Biochemist: A tryptophan lies against the binder's helices in the starting model. What protein does it belong to?

Structural biologist: The target, general stress protein 26 from Alphaproteobacteria, or possibly one domain of it. The structures and the effects on binding we discuss are all computed, not measured.

Biochemist: The target sequence is: MTKDHHDDTDMTPAEVQDRIWELAKKIDICMFTTWDGERQRSRPLSARVHRDQHAIYFLVDIEGHKNGEIERYPFVSLAWVDSGGHKYAVISGKAKLSNDRGKITELWSDWDKAWWEDANDPDIRLITVTPEDGELWDSPNRAVSLAKMAFAAVTGATPDMGDNAKVDL

The starting design, an 80-residue minibinder, is: GEEEREAYAAKKEPELKKEVVKMVRAGMTKDQIINEAAHMMGEMAKPQKGEHKNELLERLRLAANTTMLDEMEKKAAAAQ

Co-folded model of the target and the binder:
């Protein structure tokens, strides 16, 4: 039984935001899309989702060409797919590259042993994505909802879903 | 180039999945399976370099993690 994607209980902005963060954290691995100056490039990356910090982190290798791409073209797209449940989430945000060793050590997990021997490896770099918007497709009904993912949601304010106003300079 | 990398991944993914299934069936914990899978993935990716190595590793992680979770779910259902 299709669970109400068209009934009178349409999701509120806060509920859409909650669902996007939950789906991103549950699925973990996303398709990370950058612009290289000529074309869009996508690759799977393990997303370290930290809603309490309004951030999504990635541990990456210093040799990756995407590092220079992000510094020049910082707006990225992150996509999570749960094809078994027909759920999809996309977060658009601004990426920043850093060598924050404290955060790298904090984020380290056993999966990373496939890449590096330990968290002290000097080739590890941190990408921090600050979410700005998100979209949710939930269930086969192709429902699309946009959520503005600003830090104001941490204070309990609900983003305006019906108007994706530009707030940058 | 890309065709050779795709052929290599298509060869290695099933090998990794098969080992993950064996580990689940042997009663290994999630943490134990992740540790062994990460080691196997690292060995499988040694011939690759740079971005191509990273792309292979993420692809293998996705395959291993999905296989592990699916097989654990099946095992839990069969125990009921």
């Amino acid at each position: 039984m299709t669970k109400d994607h068209h009934d009178d209980t349409d999701m509120t902005p806060a509920e859409v935001q909650d669902r996007i963060w939950e789906l991103a954290k549950k699925i973990d691995i996303c398709m990370f899309t950058t612009w290289d100056g000529e074309r869009q490039r996508s690759r799977p990356l393990s997303a370290r989702v930290h809603r309490d910090q309004h951030a999504i982190y990635f541990l990456v290798d210093i040799e990756g060409h995407k590092n220079g791409e992000i510094e020049r073209y910082p707006f990225v797209s992150l996509a999570w797919v749960d094809s078994g449940g027909h759920k999809y989430a996309v977060i658009s945000g601004k990426a920043k590259l850093s060598n924050d060793r404290g955060k790298i050590t904090e984020l380290w997990s056993d999966w990373d042993k496939a890449w590096w021997e330990d968290a002290n490896d000097p080739d590890i770099r941190l990408i921090t994505v600050t979410p700005e918007d998100g979209e949710l497709w939930d269930s086969p009904n192709r429902a699309v909802s946009l959520a503005k993912m600003a830090f104001a949601a941490v204070t309990g304010a609900t983003p305006d879903m019906g108007d994706n106003a530009k707030v940058d300079l | 180039g890309e065709e050779e990398r795709e052929a290599y991944a298509a060869k290695k993914e099933p090998e990794l999945k098969k080992e993950v299934v064996k580990m689940v069936r042997a009663g290994m914990t999630k943490d134990q399976i992740i540790n062994e899978a990460a080691h196997m993935m690292g060995e499988m990716a040694k011939p690759q370099k740079g971005e191509h190595k990273n792309e292979l590793l993420e692809r293998l992680r996705l395959a291993a993690n999905t296989t592990m979770l699916d097989e654990m779910e099946k095992k839990a259902a069969a125990a009921q």

So that tryptophan is the target's W111. One trial makes the binder mutations A37N and L57F. A37 rests on W111, and L57 on the target's A114 and W115. Tell me if the pair compromises binding.

Structural biologist: Yes, predicted binding is severely compromised, and the model finds no reliable placement for the binder. A polar amide or a bulky ring may fit poorly there, but either mutation could be responsible.

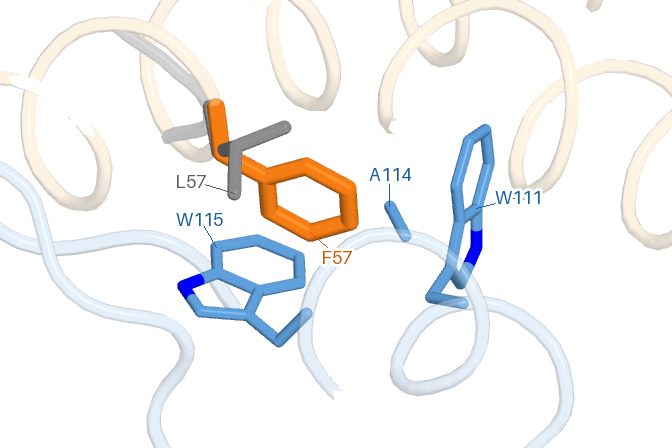
L57F overlaid on the earlier pose near target W111, A114 and W115, with the old side chain gray, the new one orange and the target's residues blue. Dashes in these pictures mark polar contacts in a single prediction; only those that persist from model to model count as bonds in the text.

Biochemist: Next come D31E and E58M. D31 has no steady target contact, while E58 lies against the target's P44, L45 and W115 and hydrogen-bonds to its S46. Could these cost the binder some grip?

Structural biologist: No, the modelled grip tightens, making this the best design so far. M58 gives up the hydrogen bonds but adds target I29 to its packing, and E31 sits near the like-charged target D110. The extra nonpolar contact may help, though neither mutation is tested alone.

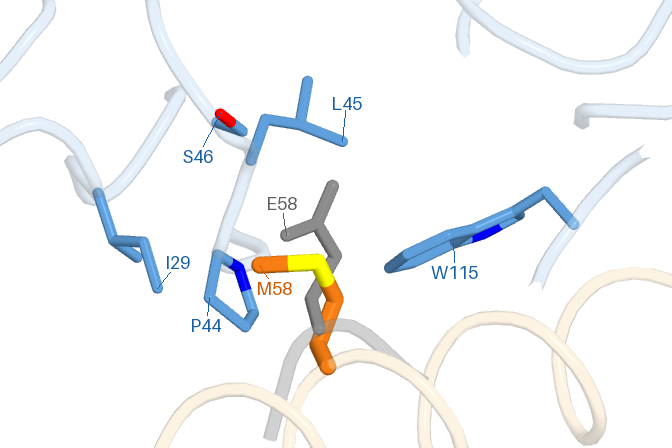
E58M with target I29, P44, L45, S46 and W115.

Biochemist: Now take M58F with L62Y, where M58 has that packing and L62 just grazes target I29. Is this a better binder than the best design so far?

Structural biologist: No, it's predicted to be poorer. F58 touches target P44, L45, S46 and W115 but misses I29, and Y62 finds no steady partner. Rigid rings may follow this surface less well than flexible chains.

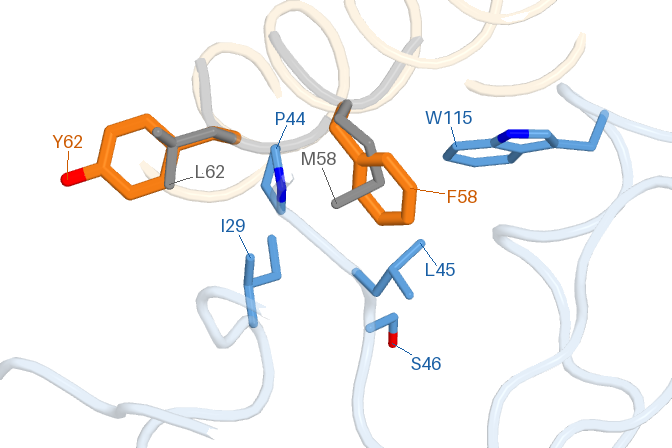
M58F and L62Y with target I29, P44, L45, S46 and W115.

Biochemist: The binder's D70 makes no lasting contact with the target. Tell me if D70S compromises binding.

Structural biologist: No, predicted binding is intact, at about the same level. Serine makes no lasting contact either, which probably explains it. The mutation isn't kept.

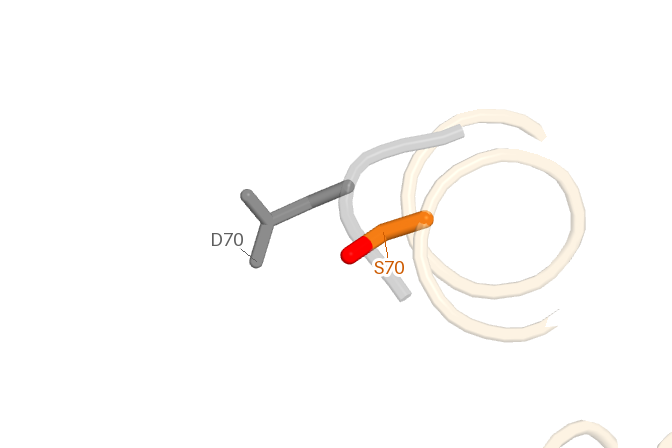
D70S, with no target residue close enough to draw.

Biochemist: The binder's K53 also lacks a steady partner on the target. Could K53L cost some grip?

Structural biologist: Yes, the computed grip loosens drastically, leaving no trustworthy bound arrangement. The contacts don't explain why.

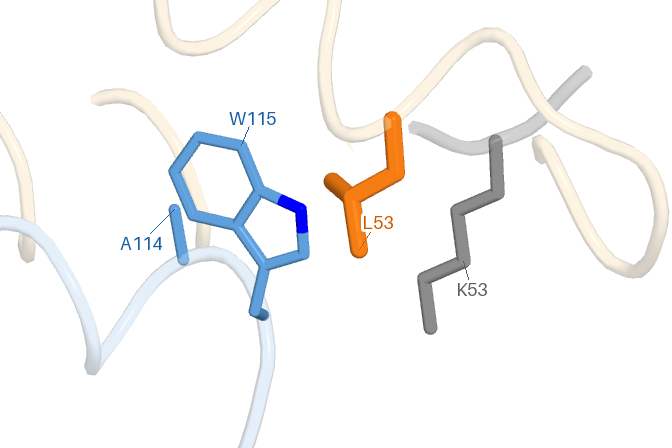
K53L overlaid on the earlier pose near target A114 and W115.

Biochemist: Consider E31P with A64Y. E31 is near target D110, and A64 sits on target W111. Does that make a better binder?

Structural biologist: No, a poorer one in the prediction. P31 only brushes D110, and Y64 still touches W111. Elsewhere, binder A38 loses target K113 and A114, and binder R61 loses its hydrogen bond to target S46. Tyrosine might wedge the surfaces apart, or proline might disturb its helix.

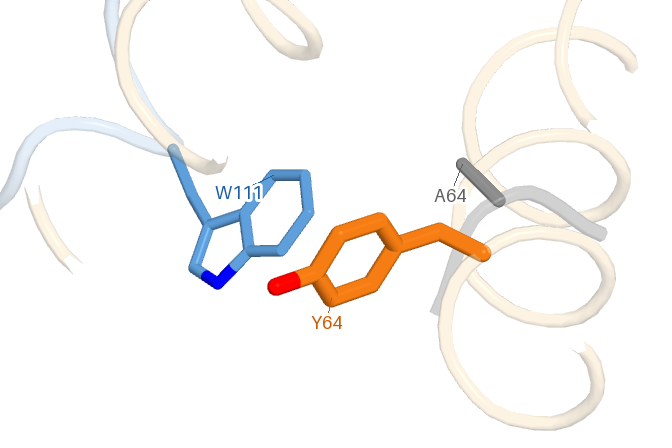
A64Y with target W111.

Biochemist: Then there are A38V and R61W. A38 nestles against target W111, K113 and A114. R61 forms a salt bridge with target D28, hydrogen-bonds to S46 and lies along W111 and W115. Tell me if these compromise binding.

Structural biologist: Yes, predicted binding suffers. V38 keeps alanine's partners, while W61 trades its polar links for packing on target I29, L45 and S46, retaining both tryptophans. Binder N65 gains a hydrogen bond to W111, but binder N35, M41 and M58 lose their links to K113, A114 and I29, respectively. The combined bulk may shift the fit.

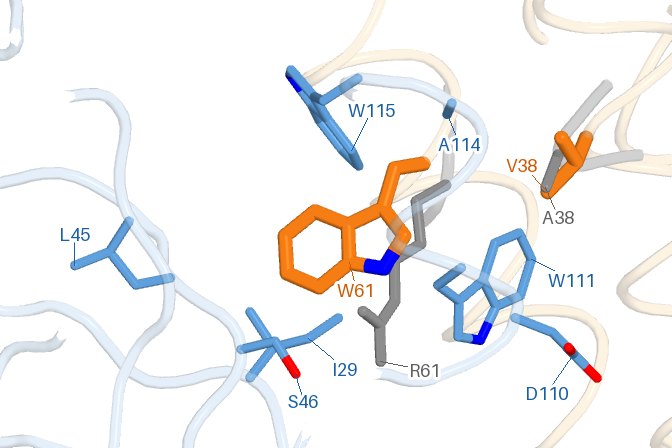
R61W and A38V with target I29, L45, S46, D110, W111, A114 and W115.

Biochemist: Could A38Y alone, at that same spot against target W111, K113 and A114, cost some grip?

Structural biologist: Yes, the predicted grip loosens sharply, and the model can't place the binder with confidence. A space that suits a methyl group probably has no room for a phenol ring.

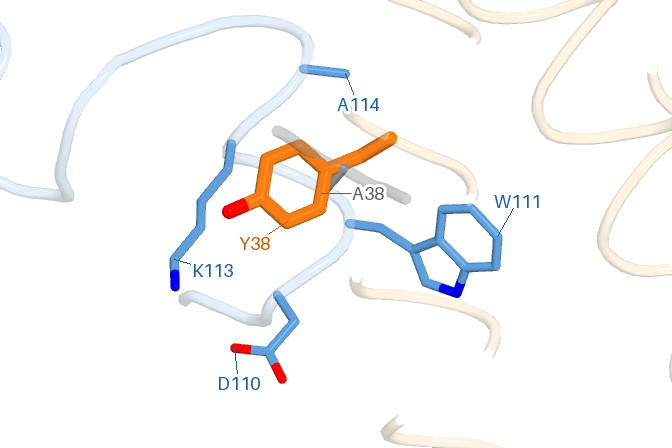
A38Y with target D110, W111, K113 and A114.

Biochemist: Another trial pairs R61M with D70S. R61 has its links to target D28, S46 and the tryptophans, while D70 has no steady ones. Is this version a better binder?

Structural biologist: Yes, it's predicted to be better, and both mutations join the best design so far. M61 packs against target I29, L45, W111 and W115. Binder K30 and N65 gain hydrogen bonds to the backbone of target K26 and I27, respectively, and binder M58 exchanges I29 and L45 for R43. Since D70S alone changed little, R61M is the likely cause. A flexible, uncharged chain seems to suit this hydrophobic patch enough to outweigh a lost salt bridge.

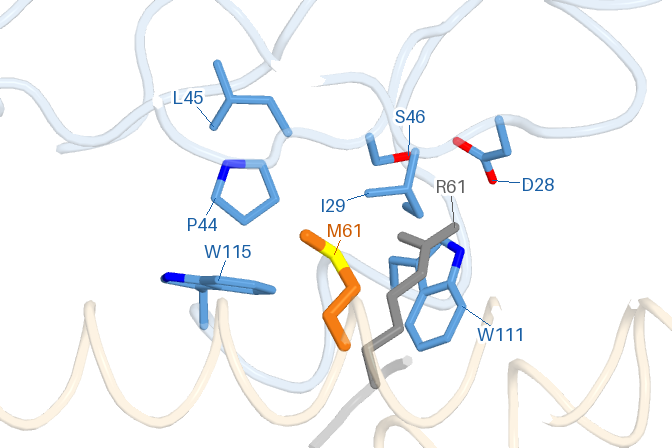
R61M with target D28, I29, P44, L45, S46, W111 and W115.

Biochemist: What about N35R and S70T? N35 hydrogen-bonds to target K113, and S70 has no steady contact. Tell me if they compromise binding.

Structural biologist: No, computed binding stays about level, and neither is kept. R35 lies against target D110 and forms a salt bridge with it, while T70 stays free of the target. One polar link apparently substitutes for another.

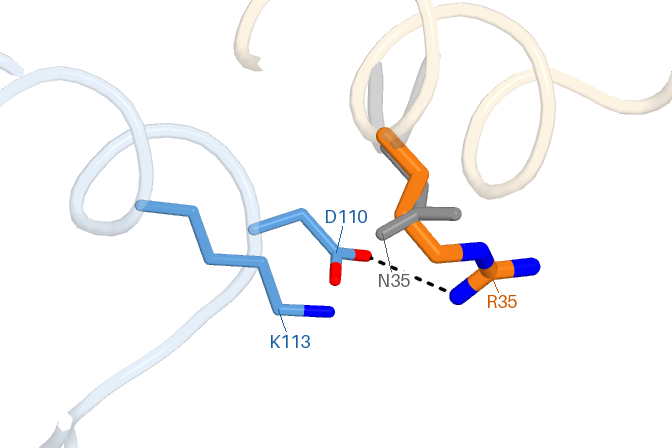
N35R with target D110 and K113.

Biochemist: The binder's L57 rests on target A114 and W115. Could L57V cost some grip?

Structural biologist: Yes, the modelled grip is far looser. Valine touches the same two residues, but binder N54 loses its hydrogen bond to W115. Valine is shorter and less suited to a helix, so it may fill the space poorly.

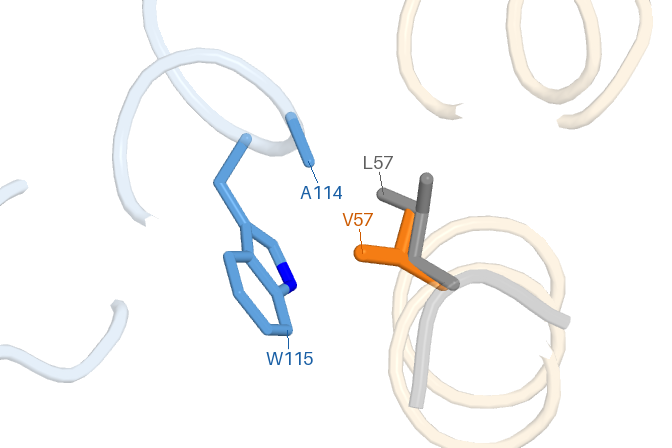
L57V with target A114 and W115.

Biochemist: M58 now lies against target R43, P44 and W115. Does M58E, restoring the starting residue, give a better binder?

Structural biologist: Yes, the prediction is better, and this becomes the best design so far. E58 packs against R43 and P44 and leaves W115. Its negative charge may suit the nearby arginine, though no salt bridge appears. Methionine was part of an earlier gain when the binder still had R61, so the preference at 58 may depend on its neighbours.

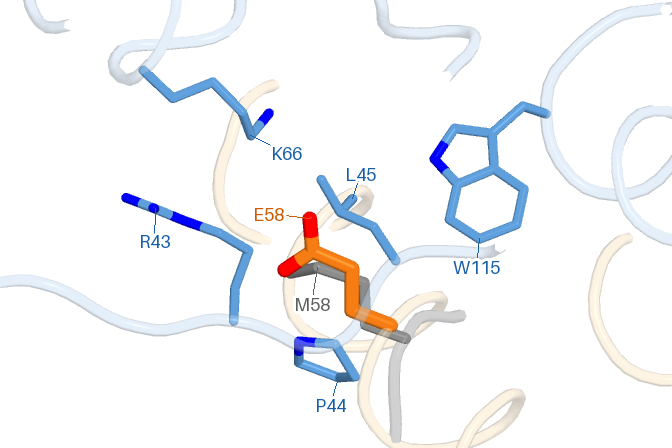
M58E with target R43, P44, L45, K66 and W115.

Biochemist: Next are I34M and A64N. I34 touches target D110 and W111, and A64 touches W111. Tell me if they compromise binding.

Structural biologist: Yes, badly in the prediction, with no dependable model of the complex. A longer chain at 34 or a larger, polar one at 64 could spoil the fit around W111, but this trial can't separate them.

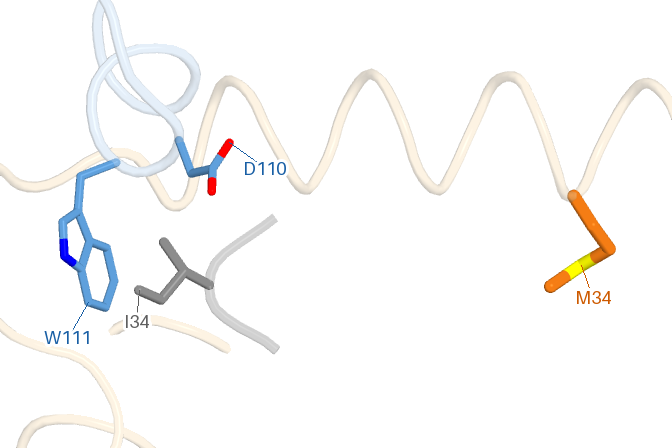
I34M overlaid on the earlier pose near target D110 and W111.

Biochemist: With E58 in place, L57 still sits on target A114 and W115. Could L57V cost grip in this setting?

Structural biologist: Yes, the predicted grip is again far looser. Valine keeps both partners, and this time no hydrogen bond is lost. That points toward leucine's shape or helix preference as the important feature.

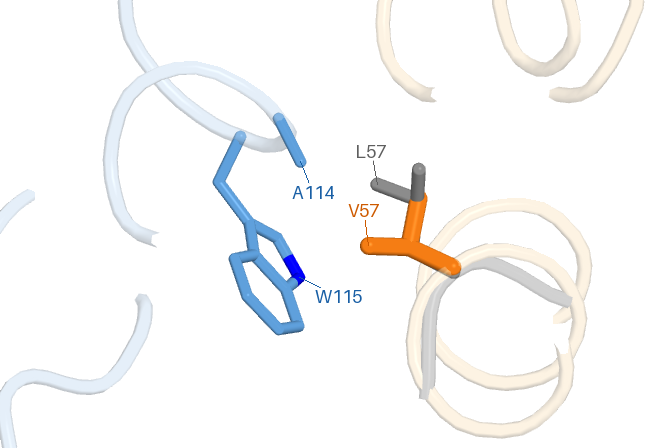
L57V in the E58 design, with target A114 and W115.

Biochemist: I34V shortens the binder side chain against target D110 and W111. Is that a better binder than the best design so far?

Structural biologist: No, they're predicted to be on par, so I34 stays. Valine keeps both contacts, suggesting that isoleucine's extra carbon adds little.

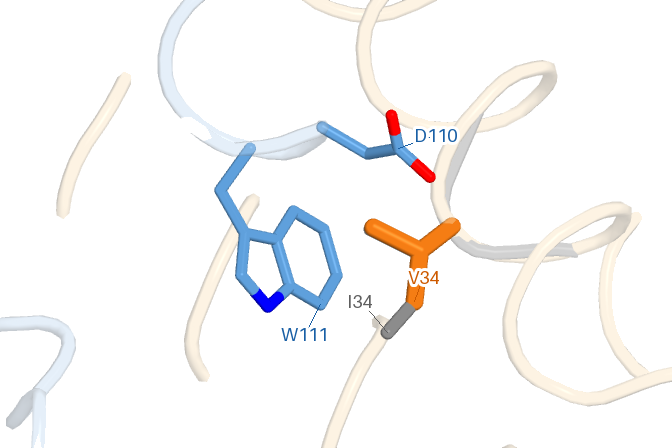
I34V with target D110 and W111.

Biochemist: The binder's L62 now rests on target P44. Tell me if L62I compromises binding.

Structural biologist: Yes, computed binding weakens. I62 still reaches P44, but binder E58 loses contact with target R43. Branching closer to the backbone may disturb that neighbour, one helical turn away.

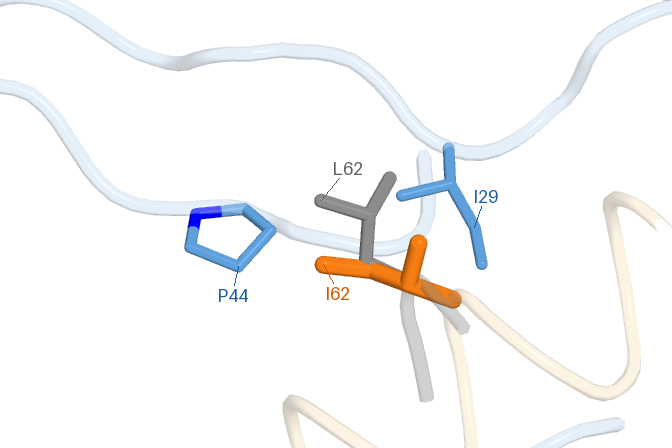
L62I with target I29 and P44.

Biochemist: The binder's N65 hydrogen-bonds to the backbone of target I27 and touches I29 and W111. Could N65L cost some grip?

Structural biologist: Yes, the predicted grip loosens greatly, and no convincing bound position remains. Leucine is similar in size but can't make that hydrogen bond, so it may bury a backbone group without a partner.

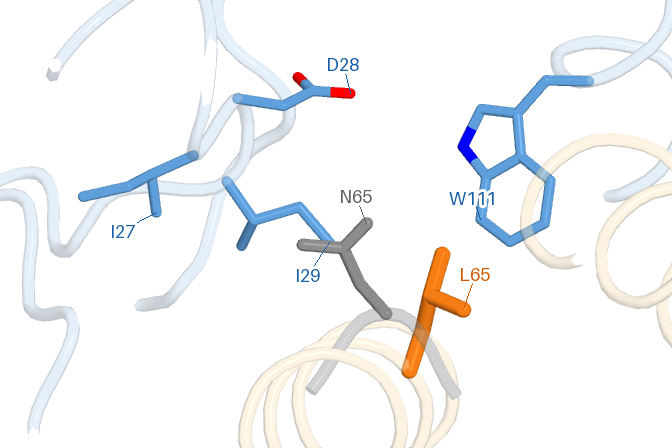
N65L with target I27, D28, I29 and W111.

Biochemist: Which design comes out best overall?

Structural biologist: The one from the M58E trial, which differs from the start by D31E, R61M and D70S. Its interface is modelled with confidence, and it's predicted to bind far better than the start, though whether it really binds is unknown.

Its sequence is: GEEEREAYAAKKEPELKKEVVKMVRAGMTKEQIINEAAHMMGEMAKPQKGEHKNELLERLMLAANTTMLSEMEKKAAAAQ

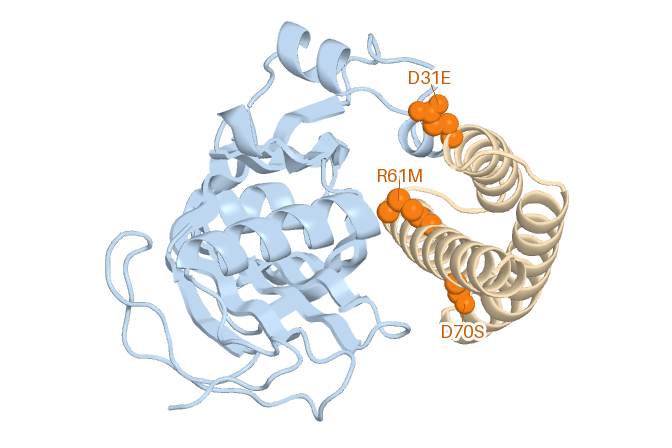
The whole final complex, with the target pale blue, the binder pale orange and side chains that differ from the start as orange spheres.

Biochemist: So what does this target want from a binder?

Structural biologist: The predictions favor close nonpolar packing around target W111, A114 and W115. On the binder, that means isoleucine or valine at 34, alanine at 38 and 64, methionine at 41, leucine at 57, and methionine at 61 reaching toward target I29 and L45. Alongside M61, they favor E58 against target R43 and L62 against P44.

Polar links border that core, with binder N65 bonding to the target's I27 backbone, K30 to its K26 backbone and N54 to W115. Position 35 appears to accept asparagine or arginine, and 70 tolerates several small polar residues.

The predictions argue against tyrosine at 38, valine at 57, isoleucine at 62, and leucine at 65 or 53, even though K53 has no steady target contact. Aromatic rings at 57, 58, 61, 62 and 64 also look risky, although each appears only in a paired mutation.